# Shaping a minibinder for a Geothermobacter CENP-V/GFA domain

The target is a CENP-V/GFA domain-containing protein from Geothermobacter, possibly just one domain of it.

Target sequence: MSEPITGRCACGAIHYRITTRIRQAVNCHCSMCRSHNGSAFTSYAVLPGRYFELLDNEHKLTDYGFSERVHKHFCSVCGTPLFNTNSRYPDYRMVFLGTLDDAGAVMPNANIFCSSRLGWVREIDAIPSFNEAFGK

The binder is a helical miniprotein of 66 residues.

Starting binder sequence: DDDDDDDITKEDLIIMVIIILDFPGGSGPLTPEEIEEALELFKVFFKDNPNAEEAIAEFIELLRSR

In silico complex, binder last:
Amino acid sequence: MSEPITGRCACGAIHYRITTRIRQAVNCHCSMCRSHNGSAFTSYAVLPGRYFELLDNEHKLTDYGFSERVHKHFCSVCGTPLFNTNSRYPDYRMVFLGTLDDAGAVMPNANIFCSSRLGWVREIDAIPSFNEAFGK
Amino acid sequence: DDDDDDDITKEDLIIMVIIILDFPGGSGPLTPEEIEEALELFKVFFKDNPNAEEAIAEFIELLRSR
Repeated sequence: MSEPITGRCACGAIHYRITTRIRQAVNCHCSMCRSHNGSAFTSYAVLPGRYFELLDNEHKLTDYGFSERVHKHFCSVCGTPLFNTNSRYPDYRMVFLGTLDDAGAVMPNANIFCSSRLGWVREIDAIPSFNEAFGK
Repeated sequence: DDDDDDDITKEDLIIMVIIILDFPGGSGPLTPEEIEEALELFKVFFKDNPNAEEAIAEFIELLRSR
């Protein structure tokens, strides 16, 4: 695989490139991931920082420390969370899969912290599904 | 297959598994139960990697030295 994987925040002010294969990605069901990202679970890839290249010419990236070690890095313009860092292992990035330009090309390898998994997550396909939003 | 296209070192793999289990902000050294979960995660991530057994052995030794 010779082409880099790319991603960006919703407004496009911040871009990144990943110059290695994404082989380690998870769905994290812990309550902290749920509350800090406002979602039923958080999907992220872990990779060495030497393969994560950030482009932020307008200096819009900011961060929030939500635990002793972990900081969430997000776009200050649109609020998109892009990746986390861990201060004990500062050369690594936890990159949120939803910010990839081709997010469907990456499959998480594992579900973790499933003891905290919301029960309805396992039943998503049983809820009525629509191809588009209302009126489309 | 792309197994020989691996730019990720054994140390990288160990640290990445520790980060995953320590995320969302675990509070210190791994418990024995967490070590067992880390080994299972290693097996999932590296099920087809011929160096998986050596990486697991290094991981166990690293955890014991903590």

The site is a stretch of strands and loops on the target, where Val46, Pro48, Tyr89, Tyr92 and Met94 offer nonpolar surface, with Gln24, Arg50 and Arg69 nearby. All structures and binding effects described here are computed, and none is measured.

Every mutation is in the binder. Each mutant is built from, and compared with, the reference: the best design so far, initially the starting sequence.

## 1. p.Ile15Leu

Binder Ile15, in the first helix, rests against target Tyr89 and Tyr92. Can its isomer leucine stand in?

Computed binding goes down sharply, and the mutant has no reliable docked position. Leucine branches farther from the backbone, so these tyrosines may be sensitive to shape as well as hydrophobicity.

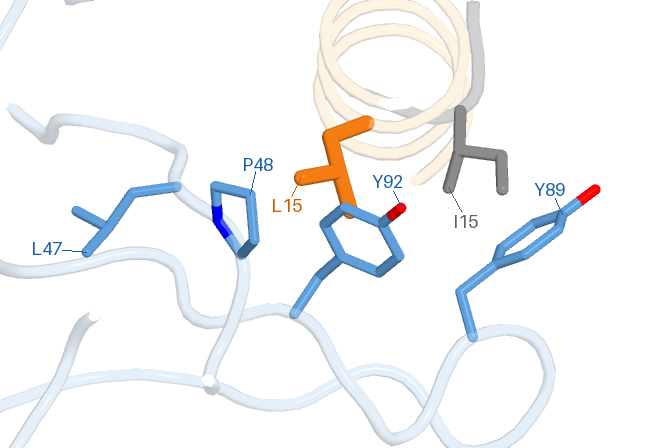
p.Ile15Leu is laid onto the reference pose near target Tyr89 and Tyr92, with the old side chain gray, the new one orange and target residues blue. Only one of the repeated predictions is pictured each time, with dashes for its possible hydrogen bonds; the text counts only contacts that most of the models share.

## 2. p.Asp6Glu, p.Asp12Lys and p.Phe46Leu

Binder Asp12, in the first helix, touches target Pro48, forms a salt bridge with Arg50 and hydrogen-bonds to Tyr92. Binder Asp6 and Phe46 have no lasting contacts. What follows when all three change?

Predicted binding is reduced, and the placement becomes uncertain. Lysine would plausibly repel target Arg50, though its effect is not isolated.

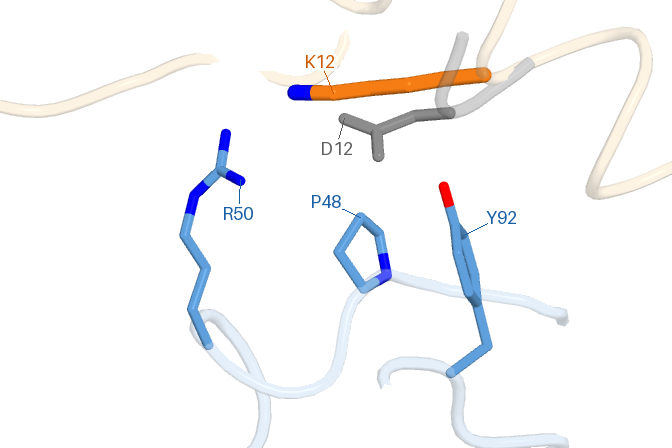
p.Asp12Lys is shown with target Pro48, Arg50 and Tyr92.

## 3. p.Asp7Glu, p.Phe23Glu and p.Pro24Gly

Binder Asp7, in the opening loop, touches target Tyr51 and makes backbone hydrogen bonds with Arg50 and Tyr51. Ending the first helix, binder Phe23 grazes target Phe113, and Pro24 grazes Cys30 and Cys33. How does this combination fare?

It is expected to enhance affinity and becomes the reference. Glu7 keeps the backbone bonds, and Gly24 remains peripheral. Glu23 lies against target Cys33, Tyr44 and Met94 and hydrogen-bonds to Asn84. Binder Ile19 gains target Asn86, Leu41 gains Ile112, and Ile20 trades Val26 for Tyr44. A polar anchor beside a flexible glycine may seat the helix better, but the credit is shared.

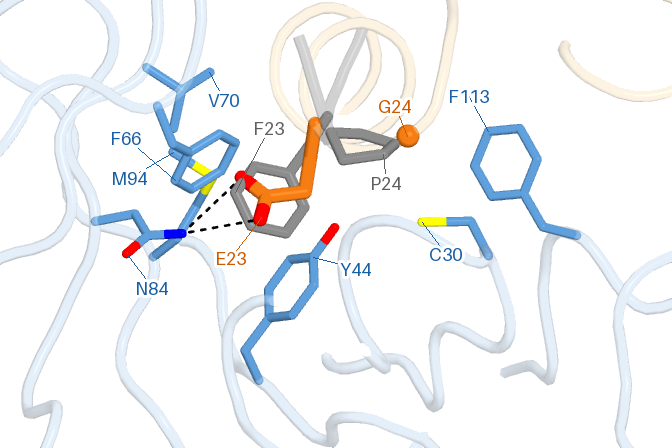
p.Phe23Glu and p.Pro24Gly appear with target Cys30, Tyr44, Asn84, Met94 and Phe113.

## 4. p.Asp4Gln, p.Thr9Val and p.Asp12Glu

In the opening loop, binder Asp4 pairs with target Arg21, and Thr9 brushes Arg50. Binder Asp12 engages target Pro48, Arg50 and Tyr92. Are these modest substitutions tolerated?

Computed binding falls steeply. Gln4 and Val9 hold no lasting contacts, while Glu12 keeps target Pro48 and Arg50 but loses Tyr92. The missing salt bridge to Arg21 and hydrogen bond to Tyr92 may both matter.

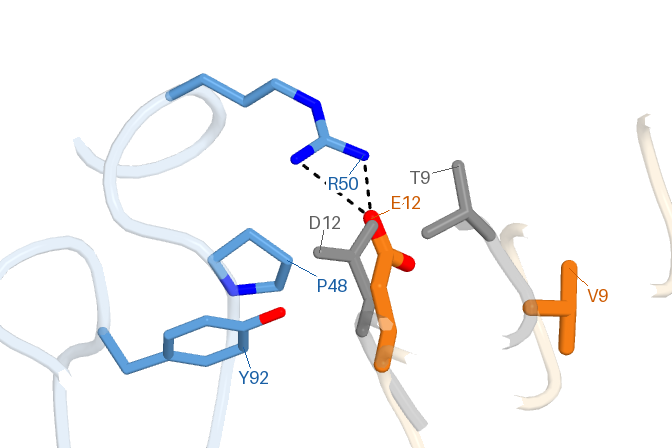
p.Asp12Glu and p.Thr9Val are shown with target Pro48, Arg50 and Tyr92.

## 5. p.Ile19Arg

Binder Ile19, in the first helix, sits among target Asn86, Tyr89, Tyr92 and Met94. What does arginine do here?

The mutation is expected to reduce affinity. Arg19 keeps these neighbors except Tyr92, and binder Ile20 loses target Tyr44. A long, charged side chain probably fits poorly in this largely nonpolar space.

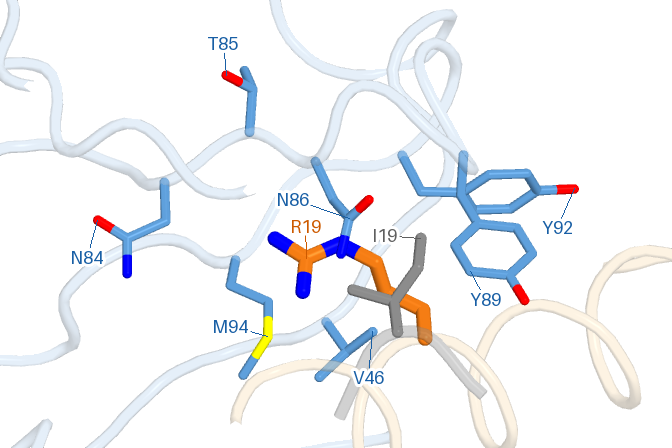
p.Ile19Arg is drawn among target Asn86, Tyr89, Tyr92 and Met94.

## 6. p.Ile15Phe, p.Ile20Lys and p.Phe46Trp

Binder Ile15 meets target Tyr89 and Tyr92, and its helix neighbor Ile20 meets Tyr44 and Val46. Binder Phe46 has no regular partner. How does the site respond to larger rings and a lysine?

Predicted binding is greatly reduced, with no dependable binding arrangement. Crowding at position 15 or burial of charge at 20 could be responsible, but the mutations cannot be separated.

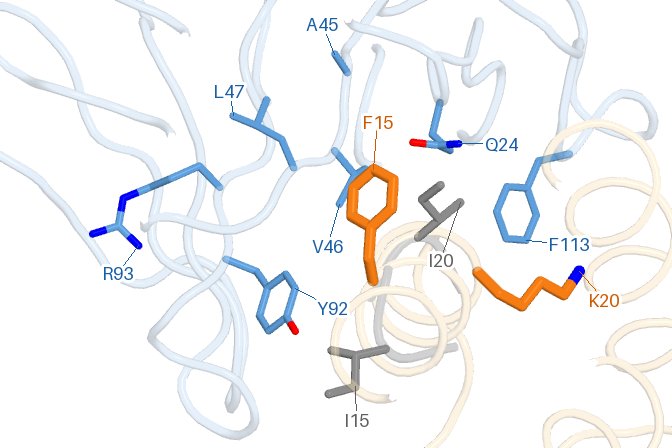
p.Ile15Phe and p.Ile20Lys are laid onto the reference pose near target Gln24, Val46, Tyr92 and Phe113.

## 7. p.Asp12Glu, p.Met16Val and p.Arg66Lys

Binder Asp12 bonds to target Arg50 and Tyr92. One turn along, Met16 contacts target Gln24, Val46, Leu47 and Tyr92, while the binder's terminal Arg66 lies near target Arg69. Is keeping each residue's chemical class enough?

Computed binding goes down. Glu12 lacks the hydrogen bond to target Tyr92, Val16 no longer reaches Leu47, and Lys66 sits near another positive charge, Arg88. Binder Ile19 also loses target Asn86. Side-chain length may matter, though no single cause stands out.

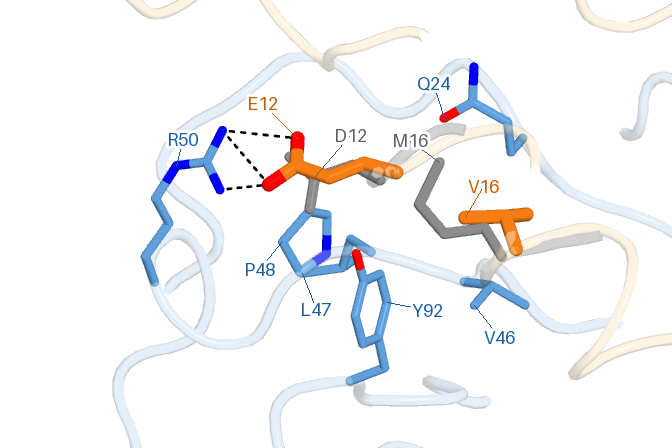
p.Met16Val and p.Asp12Glu appear with target Gln24, Val46, Leu47, Arg50 and Tyr92.

## 8. p.Ile15Ser

Binder Ile15 leans on target Tyr89 and Tyr92. What happens with a small, polar residue?

Predicted binding is reduced. Ser15 still touches both rings, but binder Ile19 loses target Asn86. Serine presumably buries less nonpolar surface. Since leucine fares badly too, isoleucine's particular shape seems to count.

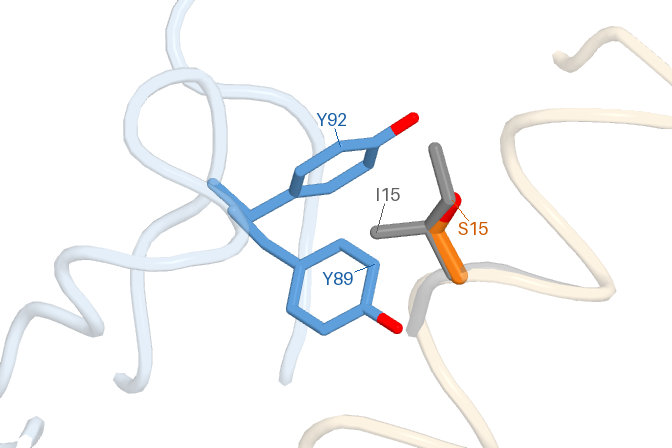
p.Ile15Ser is shown beside target Tyr89 and Tyr92.

## 9. p.Glu7Lys, p.Asp22Gln and p.Phe46Tyr

Binder Glu7 makes backbone bonds with target Arg50 and Tyr51. Binder Asp22, in the first helix, pairs with target Arg69 and hydrogen-bonds to Asn86, while Phe46 has no lasting contact. Where does this set leave binding?

Predicted binding is essentially unchanged, and the reference stays. The binder shifts: Lys7 only skims target Arg23, Gln22 hydrogen-bonds to Tyr44, and Tyr46 to Gln24. Binder Glu11 replaces Asp12 against target Pro48, Arg50 and Tyr92, so new interactions may offset those lost.

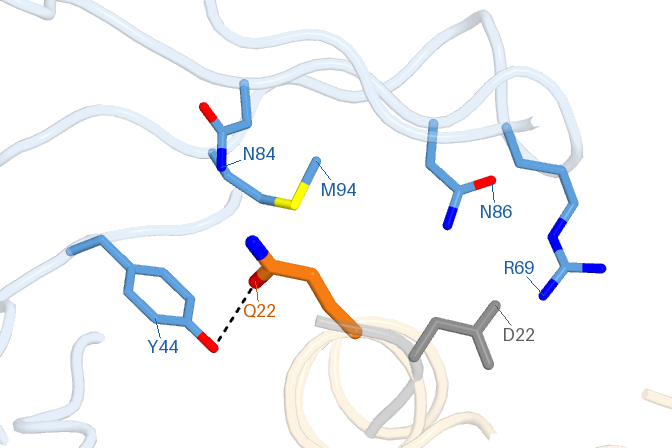
p.Asp22Gln is drawn with target Tyr44, Arg69 and Asn86.

## 10. p.Ile19Val

Binder Ile19 contacts target Asn86, Tyr89, Tyr92 and Met94. What comes of removing one carbon?

Computed binding goes up, making this mutant the reference. Val19 gives up only Tyr92, and binder Glu23 now also nestles against target Asn84. The compact side chain may let the helix settle closer. Arginine also loses Tyr92, so that contact does not explain their opposite outcomes.

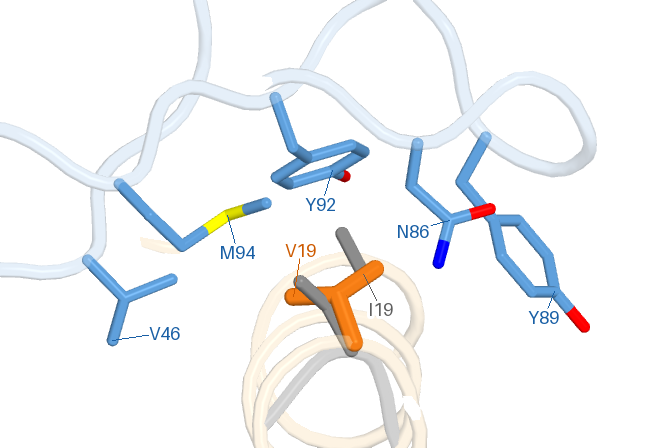
p.Ile19Val appears among target Asn86, Tyr89, Tyr92 and Met94.

## 11. p.Arg66Asn

The binder's last residue, Arg66, makes only glancing contact with target Arg69. Does a neutral replacement matter?

It is expected to reduce affinity substantially. Asn66 lightly brushes target Arg69, Arg88 and Tyr89. These faint contacts do not explain so large an effect.

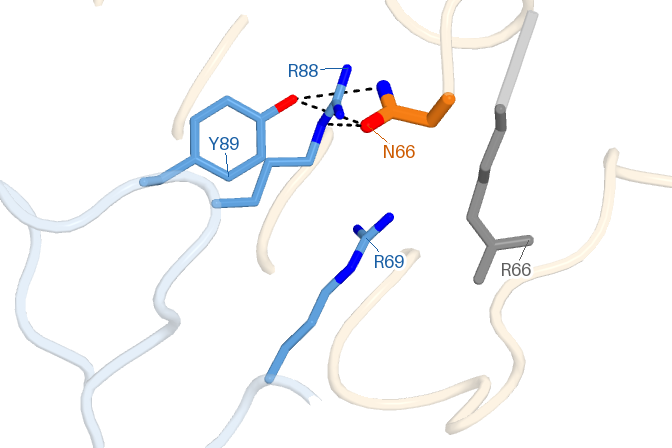
p.Arg66Asn is shown near target Arg69, Arg88 and Tyr89.

## 12. p.Asp3Glu, p.Glu7Leu and p.Ile20Ala

Binder Asp3 has no regular partner, Glu7 makes backbone bonds with target Arg50 and Tyr51, and Ile20 covers target Tyr44 and Val46. What is their combined effect?

Computed binding drops markedly. The binder moves, leaving Glu3 free, Leu7 skimming target Arg23 and Ala20 grazing Phe113. Binder Ile8 and Asp12 leave target Pro48, and Asp12 switches from Arg50 to Arg23 as Glu11 takes its place. Alanine may be too small to hold the helix in position, though it is not tested alone.

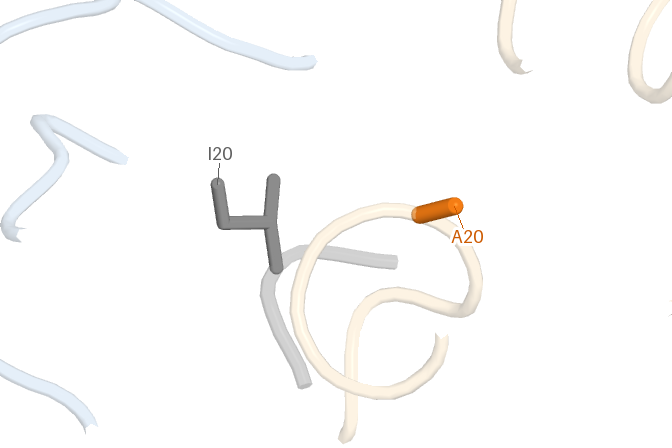
p.Ile20Ala is shown with the old binder laid onto the new pose and no target residue close enough to draw.

## 13. p.Ile8Phe

Binder Ile8, in the opening loop, touches target Pro48. How does an aromatic ring fare?

Predicted binding is improved, and the mutant becomes the reference. Phe8 keeps target Pro48 and adds Tyr51. Its broad face probably suits both the proline and tyrosine rings.

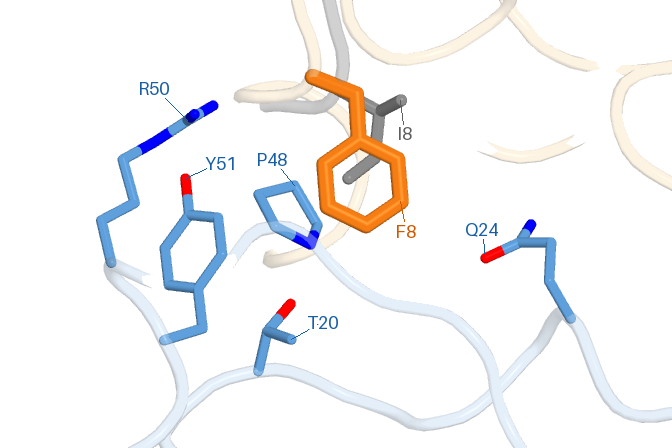
p.Ile8Phe is drawn with target Pro48, Arg50 and Tyr51.

## 14. p.Leu41Tyr

Binder Leu41, in the second helix, rests on target Ile112. What does a ring do in this position?

Computed binding goes down a long way. Tyr41 keeps target Ile112, adds Val26 and Ala110, and hydrogen-bonds to Gln24, while binder Phe8 gains target Arg23. However, binder Val44 loses target Asn109, and Phe45 loses its backbone bond with Gln24. The bulkier residue may displace its own helix, costing more than it adds.

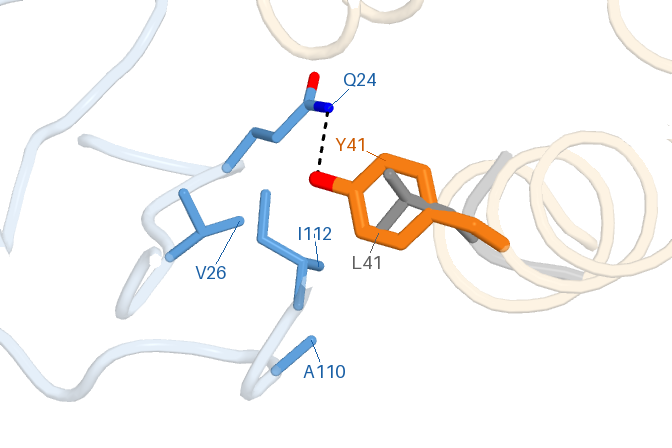
p.Leu41Tyr appears with target Gln24, Val26, Ala110 and Ile112.

## 15. p.Asp12Glu, p.Phe45Trp and p.Ala52Glu

Binder Asp12 engages target Pro48, Arg50 and Tyr92. In the second helix, Phe45 contacts target Gln24, Val26, Val46 and Asn109, with a backbone bond to Gln24. Ala52, in the third helix, has no lasting contact. Is there room to enlarge all three?

Predicted binding is reduced. Trp45 keeps its neighbors and hydrogen-bonds to target Asn109, Glu52 stays free, and Glu12 loses target Tyr92. Binder Glu7 loses its bond to target Arg50, and Leu41 leaves Ile112. Either Glu12 or Trp45 could be disturbing the fit.

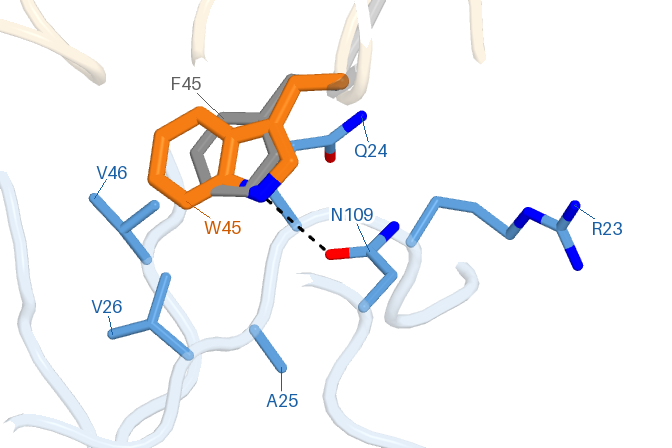
p.Phe45Trp is shown with target Gln24, Val26, Val46 and Asn109.

## 16. p.Glu7Ile, p.Phe8Val and p.Asp12Val

Binder Glu7 and Asp12 both bond to target Arg50, Asp12 also to Tyr92, and Phe8 covers Pro48 and Tyr51. Can branched nonpolar residues serve instead?

This set is expected to reduce affinity severely. Ile7 and Val8 lose steady contact, while Val12 touches target Pro48 and Tyr92 without polar bonds. Binder Leu13 gains target Gln24, but Phe45 loses its backbone bond there and Phe46 its contact. Removing the ring and the acids together probably loosens this end of the interface.

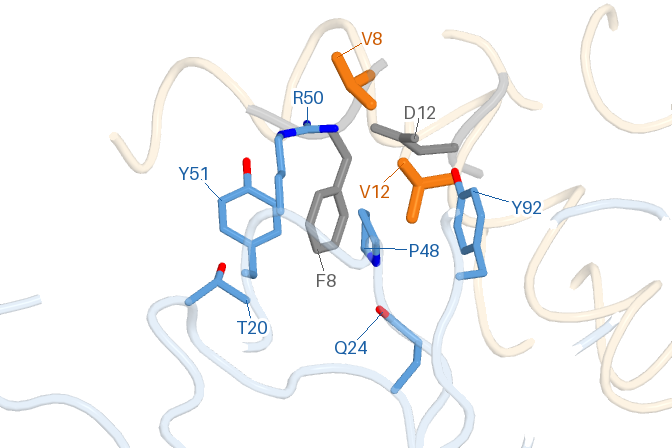
p.Asp12Val and p.Phe8Val are drawn with target Pro48, Arg50, Tyr51 and Tyr92.

## 17. p.Asp3Glu

Binder Asp3, in the opening loop, has no steady partner. Does a longer acid change anything?

Computed binding stays about level, so the reference stands. Glu3 forms a salt bridge with target Arg21, but an exposed pair on a flexible tail probably contributes little.

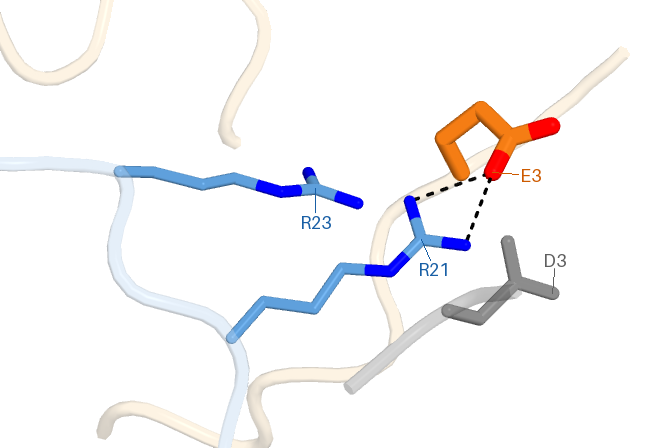
p.Asp3Glu is shown near target Arg21 and Arg23, with the old binder laid onto the new pose.

## 18. p.Phe45Leu

Binder Phe45 contacts target Gln24, Val26, Val46 and Asn109, and makes a backbone bond with Gln24. How much depends on its ring?

Predicted binding scarcely changes, and the reference is retained. Leu45 loses both target valines but keeps Asn109 and Gln24, including the backbone bond. The ring therefore seems dispensable.

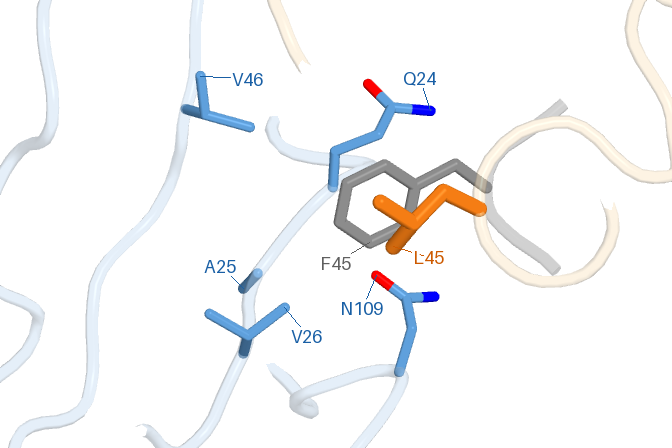
p.Phe45Leu appears with target Gln24, Val26, Val46 and Asn109.

## What the target asks of a binder

The best design carries p.Asp7Glu, p.Ile8Phe, p.Ile19Val, p.Phe23Glu and p.Pro24Gly. Its predicted binding is far better than that of the start, with a confidently modelled interface.

Final binder sequence: DDDDDDEFTKEDLIIMVIVILDEGGGSGPLTPEEIEEALELFKVFFKDNPNAEEAIAEFIELLRSR

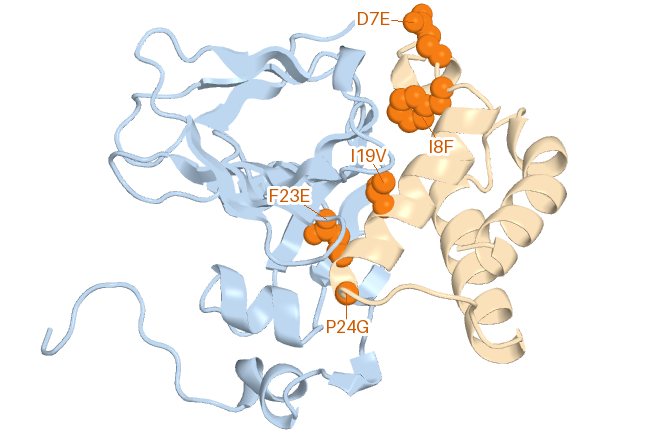
The final complex shows the target in pale blue and the binder in pale orange, with side chains that differ from the start as orange spheres.

The predictions favor a closely fitted nonpolar face on the binder's first helix: Ile15 against target Tyr89 and Tyr92, compact Val19 beside Tyr89 and Met94, and Met16 and Ile20 over Val46. An aromatic residue at binder position 8 suits target Pro48 and Tyr51.

Acids border this face. Binder Asp12 engages target Arg50 and Tyr92, Asp22 meets Arg69, and Glu23 bonds to Asn84, although none is tested alone. On the second helix, the predictions favor leucine at 41 and accept phenylalanine or leucine at 45, with the backbone bond to target Gln24 intact.

They argue against leucine or serine at binder position 15, arginine at 19, tyrosine at 41 and, for unclear reasons, asparagine at 66. Extra contacts appear useful only when they leave the rest of the interface in place.